The target was an ArsR family transcriptional regulator from Actinomycetes, or possibly one domain of it. Its site was a largely helical surface of hydrophobic side chains bordered by polar ones.

Target sequence: MGHRAEPEHTDPADVPIQTALAALADPVRLQLVRELASADDWERACGTFNVPVGKAGLSHHFAVLRTAGLLEQRDKGPKRVNRLRRPEFEARFPGLLSLVLRDA

Starting nanobody (VHH) sequence: EVQLVESGGGLVQPGGSLRLSCAASGRISSIFIMGWFRQAPGQEREFVALILWSGSSTDYSDSAKGRFTISRDNAKNTVYLQMNSLKPEDTGVYFCAAVVRSPDGKFYWGQGTQVTVSS

Predicted starting complex, target first:
Amino acid sequence: MGHRAEPEHTDPADVPIQTALAALADPVRLQLVRELASADDWERACGTFNVPVGKAGLSHHFAVLRTAGLLEQRDKGPKRVNRLRRPEFEARFPGLLSLVLRDA
Amino acid sequence: EVQLVESGGGLVQPGGSLRLSCAASGRISSIFIMGWFRQAPGQEREFVALILWSGSSTDYSDSAKGRFTISRDNAKNTVYLQMNSLKPEDTGVYFCAAVVRSPDGKFYWGQGTQVTVSS
Repeated sequence: MGHRAEPEHTDPADVPIQTALAALADPVRLQLVRELASADDWERACGTFNVPVGKAGLSHHFAVLRTAGLLEQRDKGPKRVNRLRRPEFEARFPGLLSLVLRDA
Repeated sequence: EVQLVESGGGLVQPGGSLRLSCAASGRISSIFIMGWFRQAPGQEREFVALILWSGSSTDYSDSAKGRFTISRDNAKNTVYLQMNSLKPEDTGVYFCAAVVRSPDGKFYWGQGTQVTVSS
């Protein structure tokens, strides 16, 4: 058990559009979102993403994505696994995620 | 640094039309998305429409769908908002916004242009 507490998440219903757009504007975060969109929920553990950042940088990007209502994380034994909150985010911002993922 | 200049606001009767323009200058190659927001007195700034800087994908608020169209003229680095079937509820200051590709997702805002829909 390598984690201290459950990560904090923001309900997508409470996310301002500016926060969502800022989270999606970074190329690393956009790549993380794209990889999550291609995977089943909870399939991808934190260390499995193909992004050019170290562990500390990745943790920061995950926090930004959680605050933006895009990412849900949970602990499964020693690993932290990830889910793209696509249904919730689409309900909050219809069409936005699809727009950003197309040709991004 | 991105600079945004809006134009095209004015007074129009209900049911009328206006076309807003937003010219972008500066480091425009860093722009990810441009869009329009609006603000009525005493209200929060409200999303209206977005367009990817690539110029192909758009998104709209529920209140804008079917009445407003966002578009881009690549040669002029300008984004337009065509507003049709205007209602008094559309009254407000319309702001152009640009979101740049960056770790902090910085927003740049224009000065705003007033739209008043009134008999």

Numbering runs sequentially along each chain and follows no antibody scheme. Every structure and verdict here came from computational prediction, and no affinity was measured.

Initially, the binder's CDR1 loop set Phe32 against target Leu24, Ala25 and Val100, while framework Phe37 and Phe47 covered target Ile17. Binder Leu50, Val99 and Phe107 gathered around target Leu21. In CDR2, Leu52 and Ser57 rested on target Leu99, and in CDR3 the Pro103 backbone hydrogen-bonded to target Arg29. This nanobody was the first working design, the one each variant had to beat.

With phenylalanine in place of Gly105 in CDR3, predicted binding was far weaker. The glycine had only grazed target Ala22 and Ala25, and the variant could not be placed reliably, perhaps because the ring had no room.

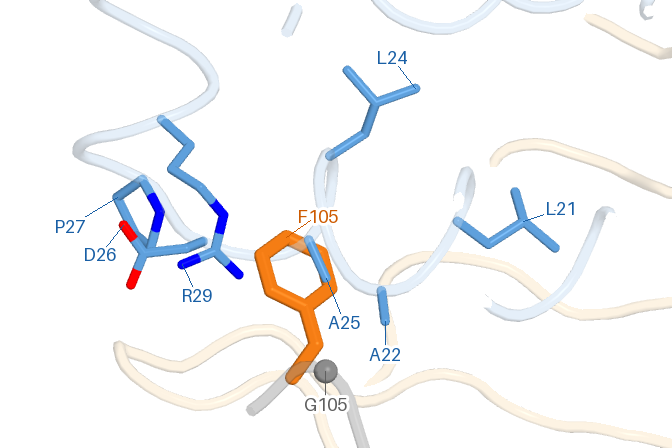
Phenylalanine (orange) in place of Gly105 (gray), laid onto the earlier pose, with target residues including Ala22 and Ala25 in blue. Dashes in these pictures mark polar contacts in a single prediction; some don't hold up in repeat predictions, and the text doesn't count them.

Tyrosine in place of Phe32, with isoleucine in place of Val99, weakened predicted binding. The tyrosine hydrogen-bonded to the target's Leu24 backbone but no longer lay against target Val100. Isoleucine kept contact with target Leu21, while binder Leu50 lost it. The new bond apparently did not repay the lost packing.

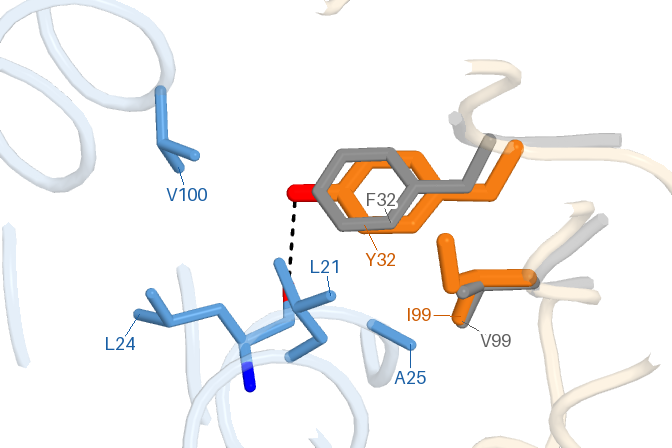
Tyrosine in place of Phe32 and isoleucine in place of Val99, near target Leu21, Leu24 and Val100.

Tyrosine in place of Ile33 in CDR1 made the modelled interface deteriorate sharply. The isoleucine had lightly touched target Leu21, Leu99 and Val100. No dependable pose emerged with tyrosine, which may have been too bulky.

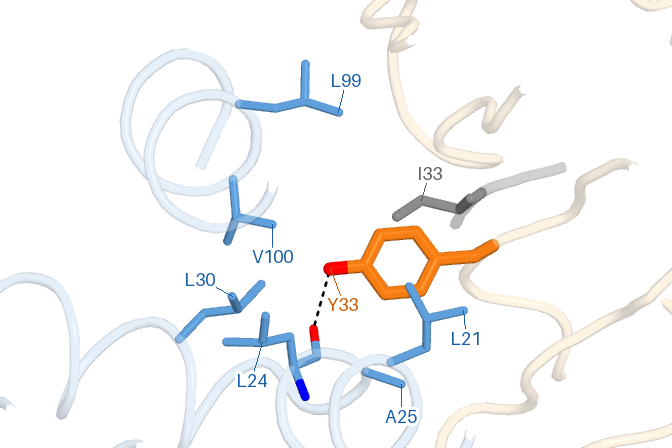
Tyrosine in place of Ile33, near target Leu21, Leu99 and Val100.

Leucine in place of Phe32 and isoleucine in place of Leu52 together left predicted binding much weaker. The original residues had covered target Leu24, Ala25, Leu99 and Val100, whereas the variant found no convincing arrangement. Both replacements were hydrophobic, suggesting that shape mattered too.

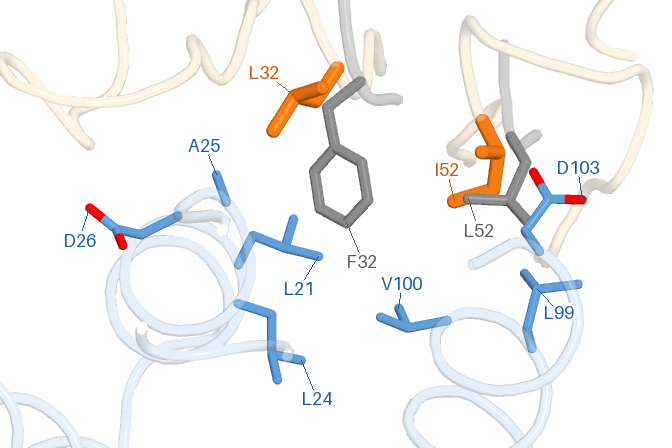
Leucine in place of Phe32 and isoleucine in place of Leu52, near target Leu24, Leu99 and Val100.

Glycine in place of Ser102 strengthened predicted binding and entered the working design. The serine had skimmed target Ala25, Asp26 and Arg29, while glycine made a backbone-to-backbone hydrogen bond with target Ala25. Removing the side chain may have let CDR3 settle more comfortably.

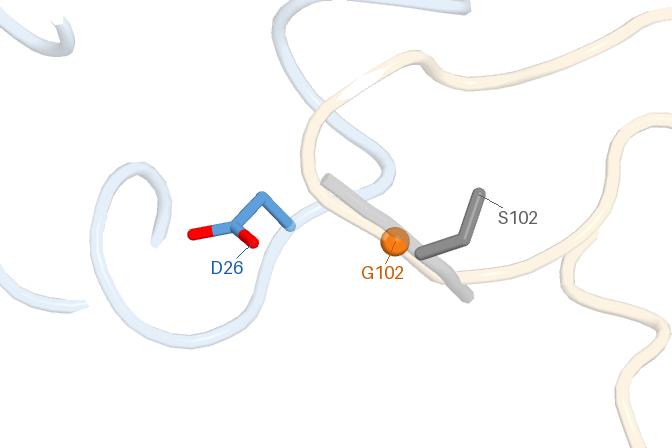
Glycine in place of Ser102, beside target Asp26.

Proline in place of Leu52, with serine in place of Val99, left predicted binding about level, and neither was kept. Like leucine, proline lay against target Leu99 and Asp103, but serine barely reached target Leu21. New backbone hydrogen bonds from binder Ser56 and Ser57 to target Asp103 may have compensated.

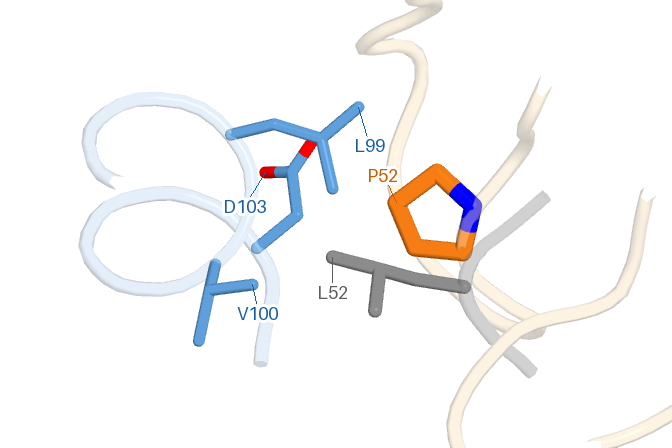
Proline in place of Leu52, near target Leu99, Val100 and Asp103.

With threonine in place of the binder's Val100, the modelled interface deteriorated. Both residues only brushed target Ala25, so the contacts did not explain the loss.

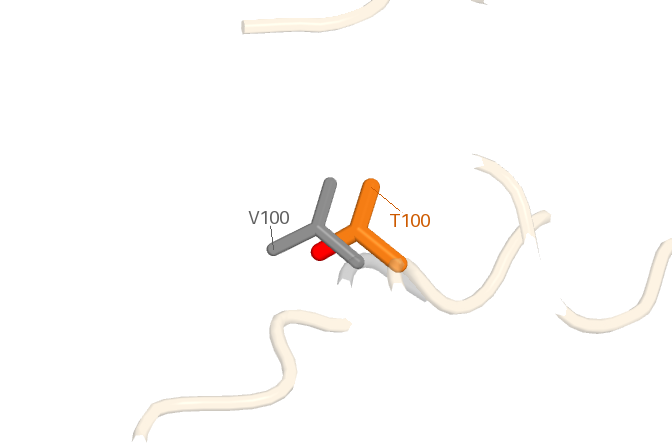
Threonine in place of binder Val100, with no target residue close enough to draw.

Leucine in place of Phe32, now with lysine in place of Arg101, greatly weakened predicted binding, and no reliable pose remained. Arg101 had scarcely touched target Ala25. Losing the well-packed Phe32 ring was the likelier cause, since both variants with that leucine fared badly, although it was never tried alone.

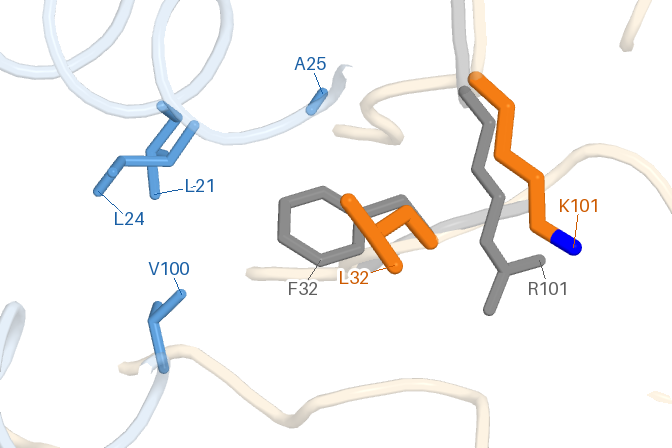
Leucine in place of Phe32 and lysine in place of Arg101, with target Leu24, Ala25 and Val100.

Leucine in place of Ser57 made predicted binding far weaker. The serine had by now paired its contact on target Leu99 with a hydrogen bond to target Asp103. Leucine reached target Leu99 and Arg102 but lacked that bond, suggesting that a small polar residue better suited this charged edge.

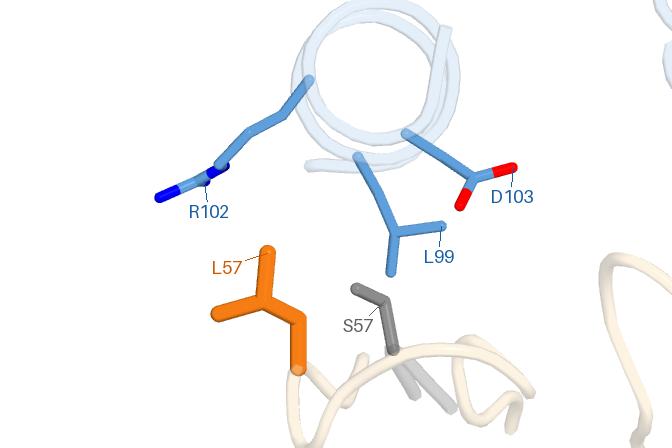
Leucine in place of Ser57, near target Leu99, Arg102 and Asp103.

Glycine in place of Ser54 made little difference to the modelled interface and was not carried forward. Only a glancing contact with target Asp103 disappeared, so there was probably little to lose.

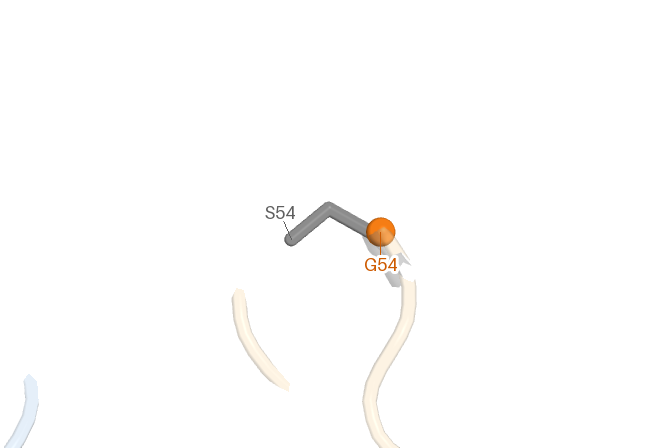
Glycine in place of Ser54, with no target residue within drawing range.

When leucine in place of Ser57 was paired with leucine in place of Phe107, the modelled interface deteriorated severely. Ser57 had bonded to target Asp103 and Phe107 had covered target Gln18 and Leu21, but the variant had no trustworthy pose. The Ser57 edit had already been costly alone, leaving the other's role unclear.

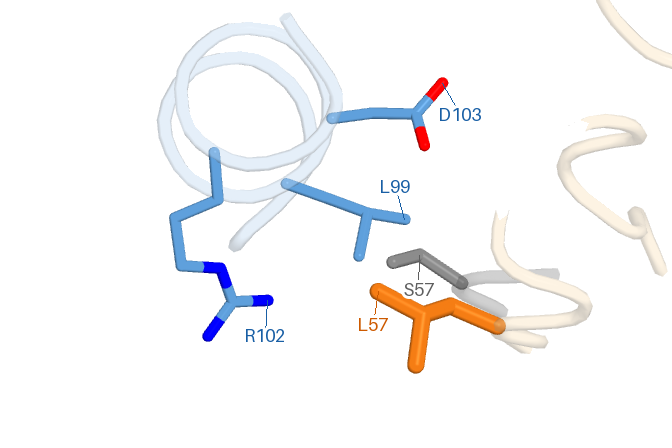
Leucine in place of Ser57 in the paired variant, near target Leu99, Arg102 and Asp103.

Aspartate in place of Pro103 left predicted binding essentially unchanged and was not adopted. The backbone hydrogen bonds from binder positions 103 and 102 to target Arg29 and Ala25 both vanished, while binder Phe37 gained contact with target Gln18. Neither bond appeared indispensable.

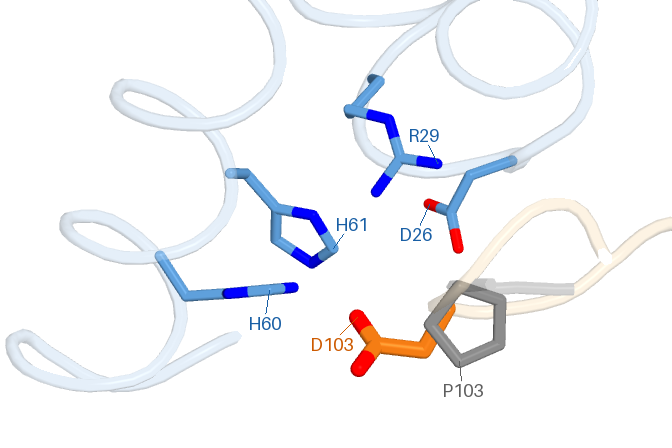
Aspartate in place of Pro103, near target Asp26, Arg29, His60 and His61.

Lysine in place of Ser54 and arginine in place of Gly55 improved the modelled interface, and both joined the working design. The old residues had hardly engaged the target. Both new ones lay against target Asp103, and the Arg55 backbone hydrogen-bonded to it. Positive charge plausibly suited this acidic residue, though neither edit could be credited separately.

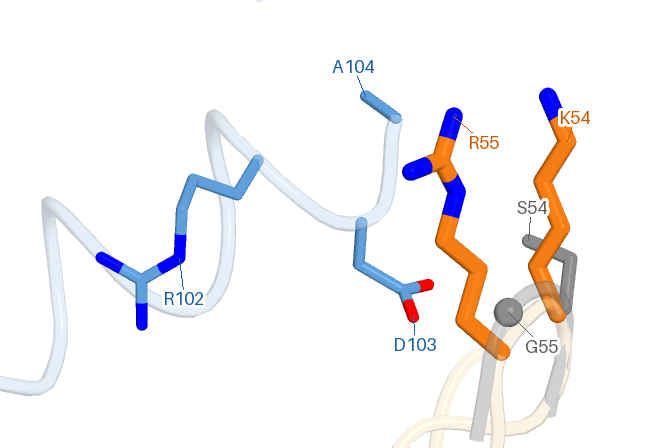
Lysine in place of Ser54 and arginine in place of Gly55, near target Arg102, Asp103 and Ala104.

With tyrosine in place of Asp59, predicted binding was stronger, and the edit was carried forward. Aspartate had only skirted target Pro94, Leu96 and Leu99. Tyrosine packed against them and hydrogen-bonded to the Pro94 backbone. Its ring probably matched this nonpolar patch better than a short, charged side chain did.

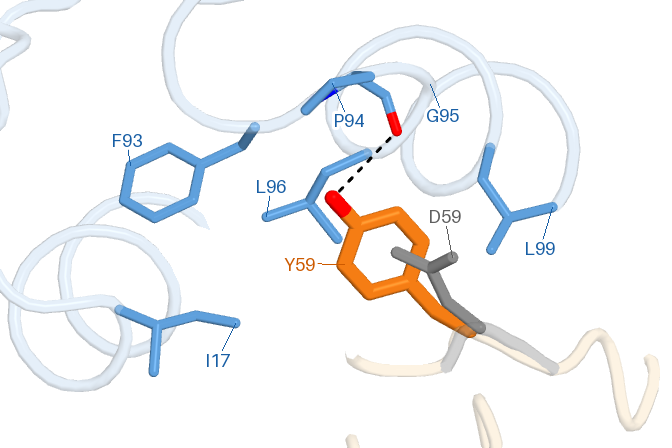
Tyrosine in place of Asp59, near target Pro94, Leu96 and Leu99.

Asparagine in place of Leu52 produced far weaker predicted binding. Packing against target Leu99, Val100 and Asp103 gave way to a hydrogen bond with the Leu99 backbone, and binder Arg55 lost its backbone bond to target Asp103. Given that proline had been tolerated, this position seemed to need nonpolar contact.

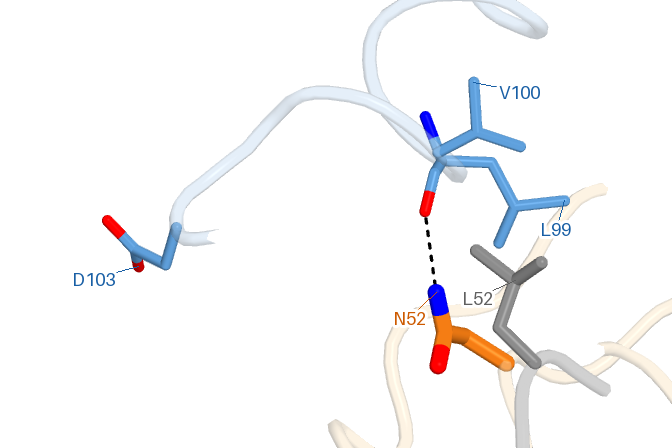
Asparagine in place of Leu52, near target Leu99, Val100 and Asp103.

Arginine in place of Tyr59 caused a large deterioration in the modelled interface. It kept the hydrogen bond to the target's Pro94 backbone and touched target Phe93 and Leu96, but gave up packing on Pro94 and Leu99. The ring's fit therefore seemed to matter beyond the bond itself.

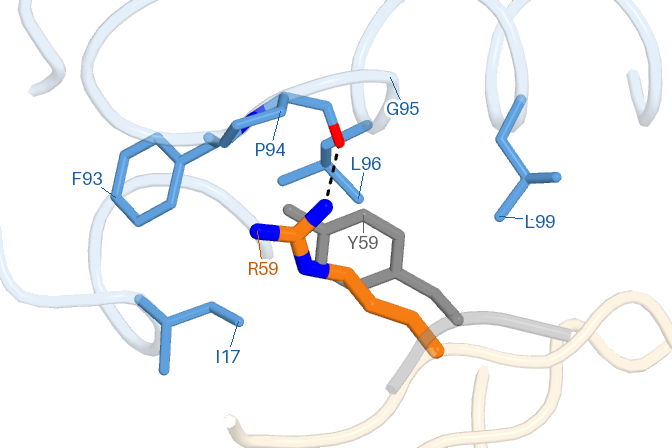
Arginine in place of Tyr59, near target Phe93, Pro94, Leu96 and Leu99.

With valine in place of Gly102, predicted binding held about steady, and glycine stayed. Valine lost the backbone bond to target Ala25, but binder Arg101 gained bonds to the backbones of target Leu24 and Ala25. CDR3 apparently had another way to sit, so glycine was not essential.

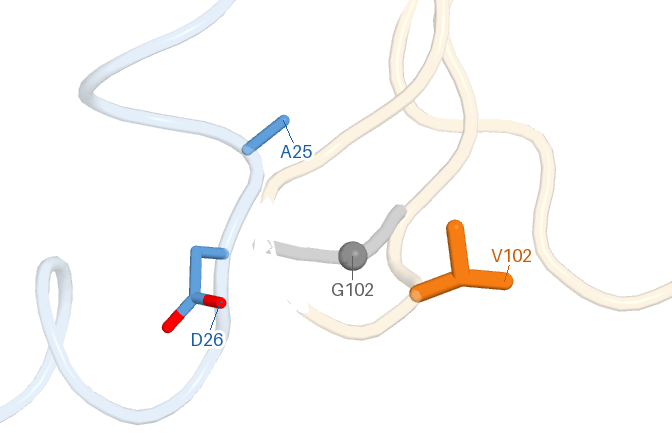
Valine in place of Gly102, near target Ala25 and Asp26.

Isoleucine in place of Leu50, with leucine in place of Phe107, left the modelled interface about as good as before, and neither was retained. Isoleucine still met target Leu21, while the new leucine kept only target Gln18. Binder Val99 regained contact with target Leu21, perhaps covering for the missing ring.

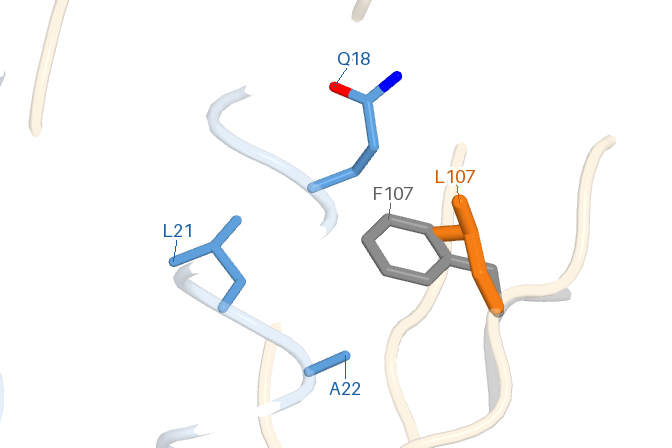
Leucine in place of Phe107, near target Gln18, Leu21 and Ala22.

Aspartate in place of Tyr59, with proline in place of Arg101, made predicted binding much weaker. Aspartate touched target Leu99 but lost the hold on target Pro94 and Leu96, while proline, like arginine, made only faint contact. This agreed with tyrosine's earlier benefit, although proline may also have reshaped CDR3.

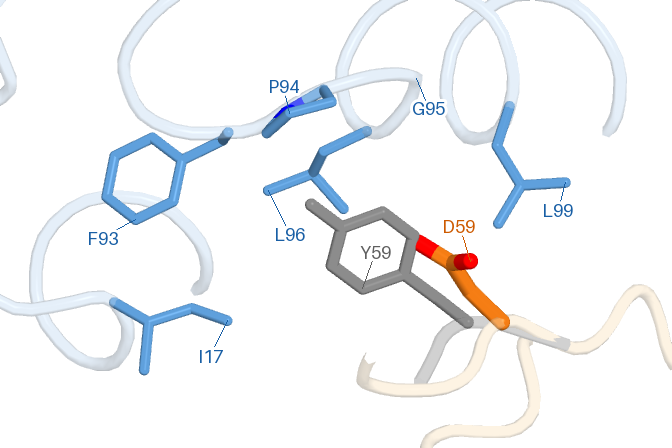
Aspartate in place of Tyr59, near target Pro94, Leu96 and Leu99.

The best design overall carried lysine in place of Ser54, arginine in place of Gly55, tyrosine in place of Asp59 and glycine in place of Ser102. Its interface was confidently modelled, and its predicted binding was far stronger than the starting nanobody's.

Final sequence: EVQLVESGGGLVQPGGSLRLSCAASGRISSIFIMGWFRQAPGQEREFVALILWKRSSTYYSDSAKGRFTISRDNAKNTVYLQMNSLKPEDTGVYFCAAVVRGPDGKFYWGQGTQVTVSS

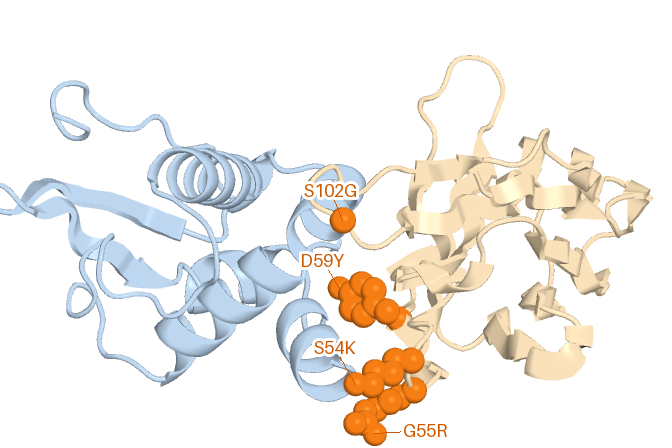
The final complex, with the target pale blue, the binder pale orange and the changed side chains as orange spheres.

The predictions favored a closely fitted hydrophobic center. Binder Phe32 covered target Leu24, Ala25 and Val100, a nonpolar residue at binder position 52 met target Leu99, and binder Tyr59 extended the packing to target Pro94 and Leu96. Framework Phe37 and Phe47 covered target Ile17 but were never varied. Around target Asp103, the favored arrangement was a small hydrogen-bonding serine at binder position 57 with the basic pair at 54 and 55. Glycine or valine served at binder position 102, and positions 50, 103 and 107 also tolerated some change.

The predictions argued against large aromatic rings at binder positions 33 and 105, leucine at 57, asparagine at 52, threonine at 100, charged residues at 59 and, probably, replacing Phe32. In the hydrophobic center, a hydrogen bond did not appear to make up for lost packing.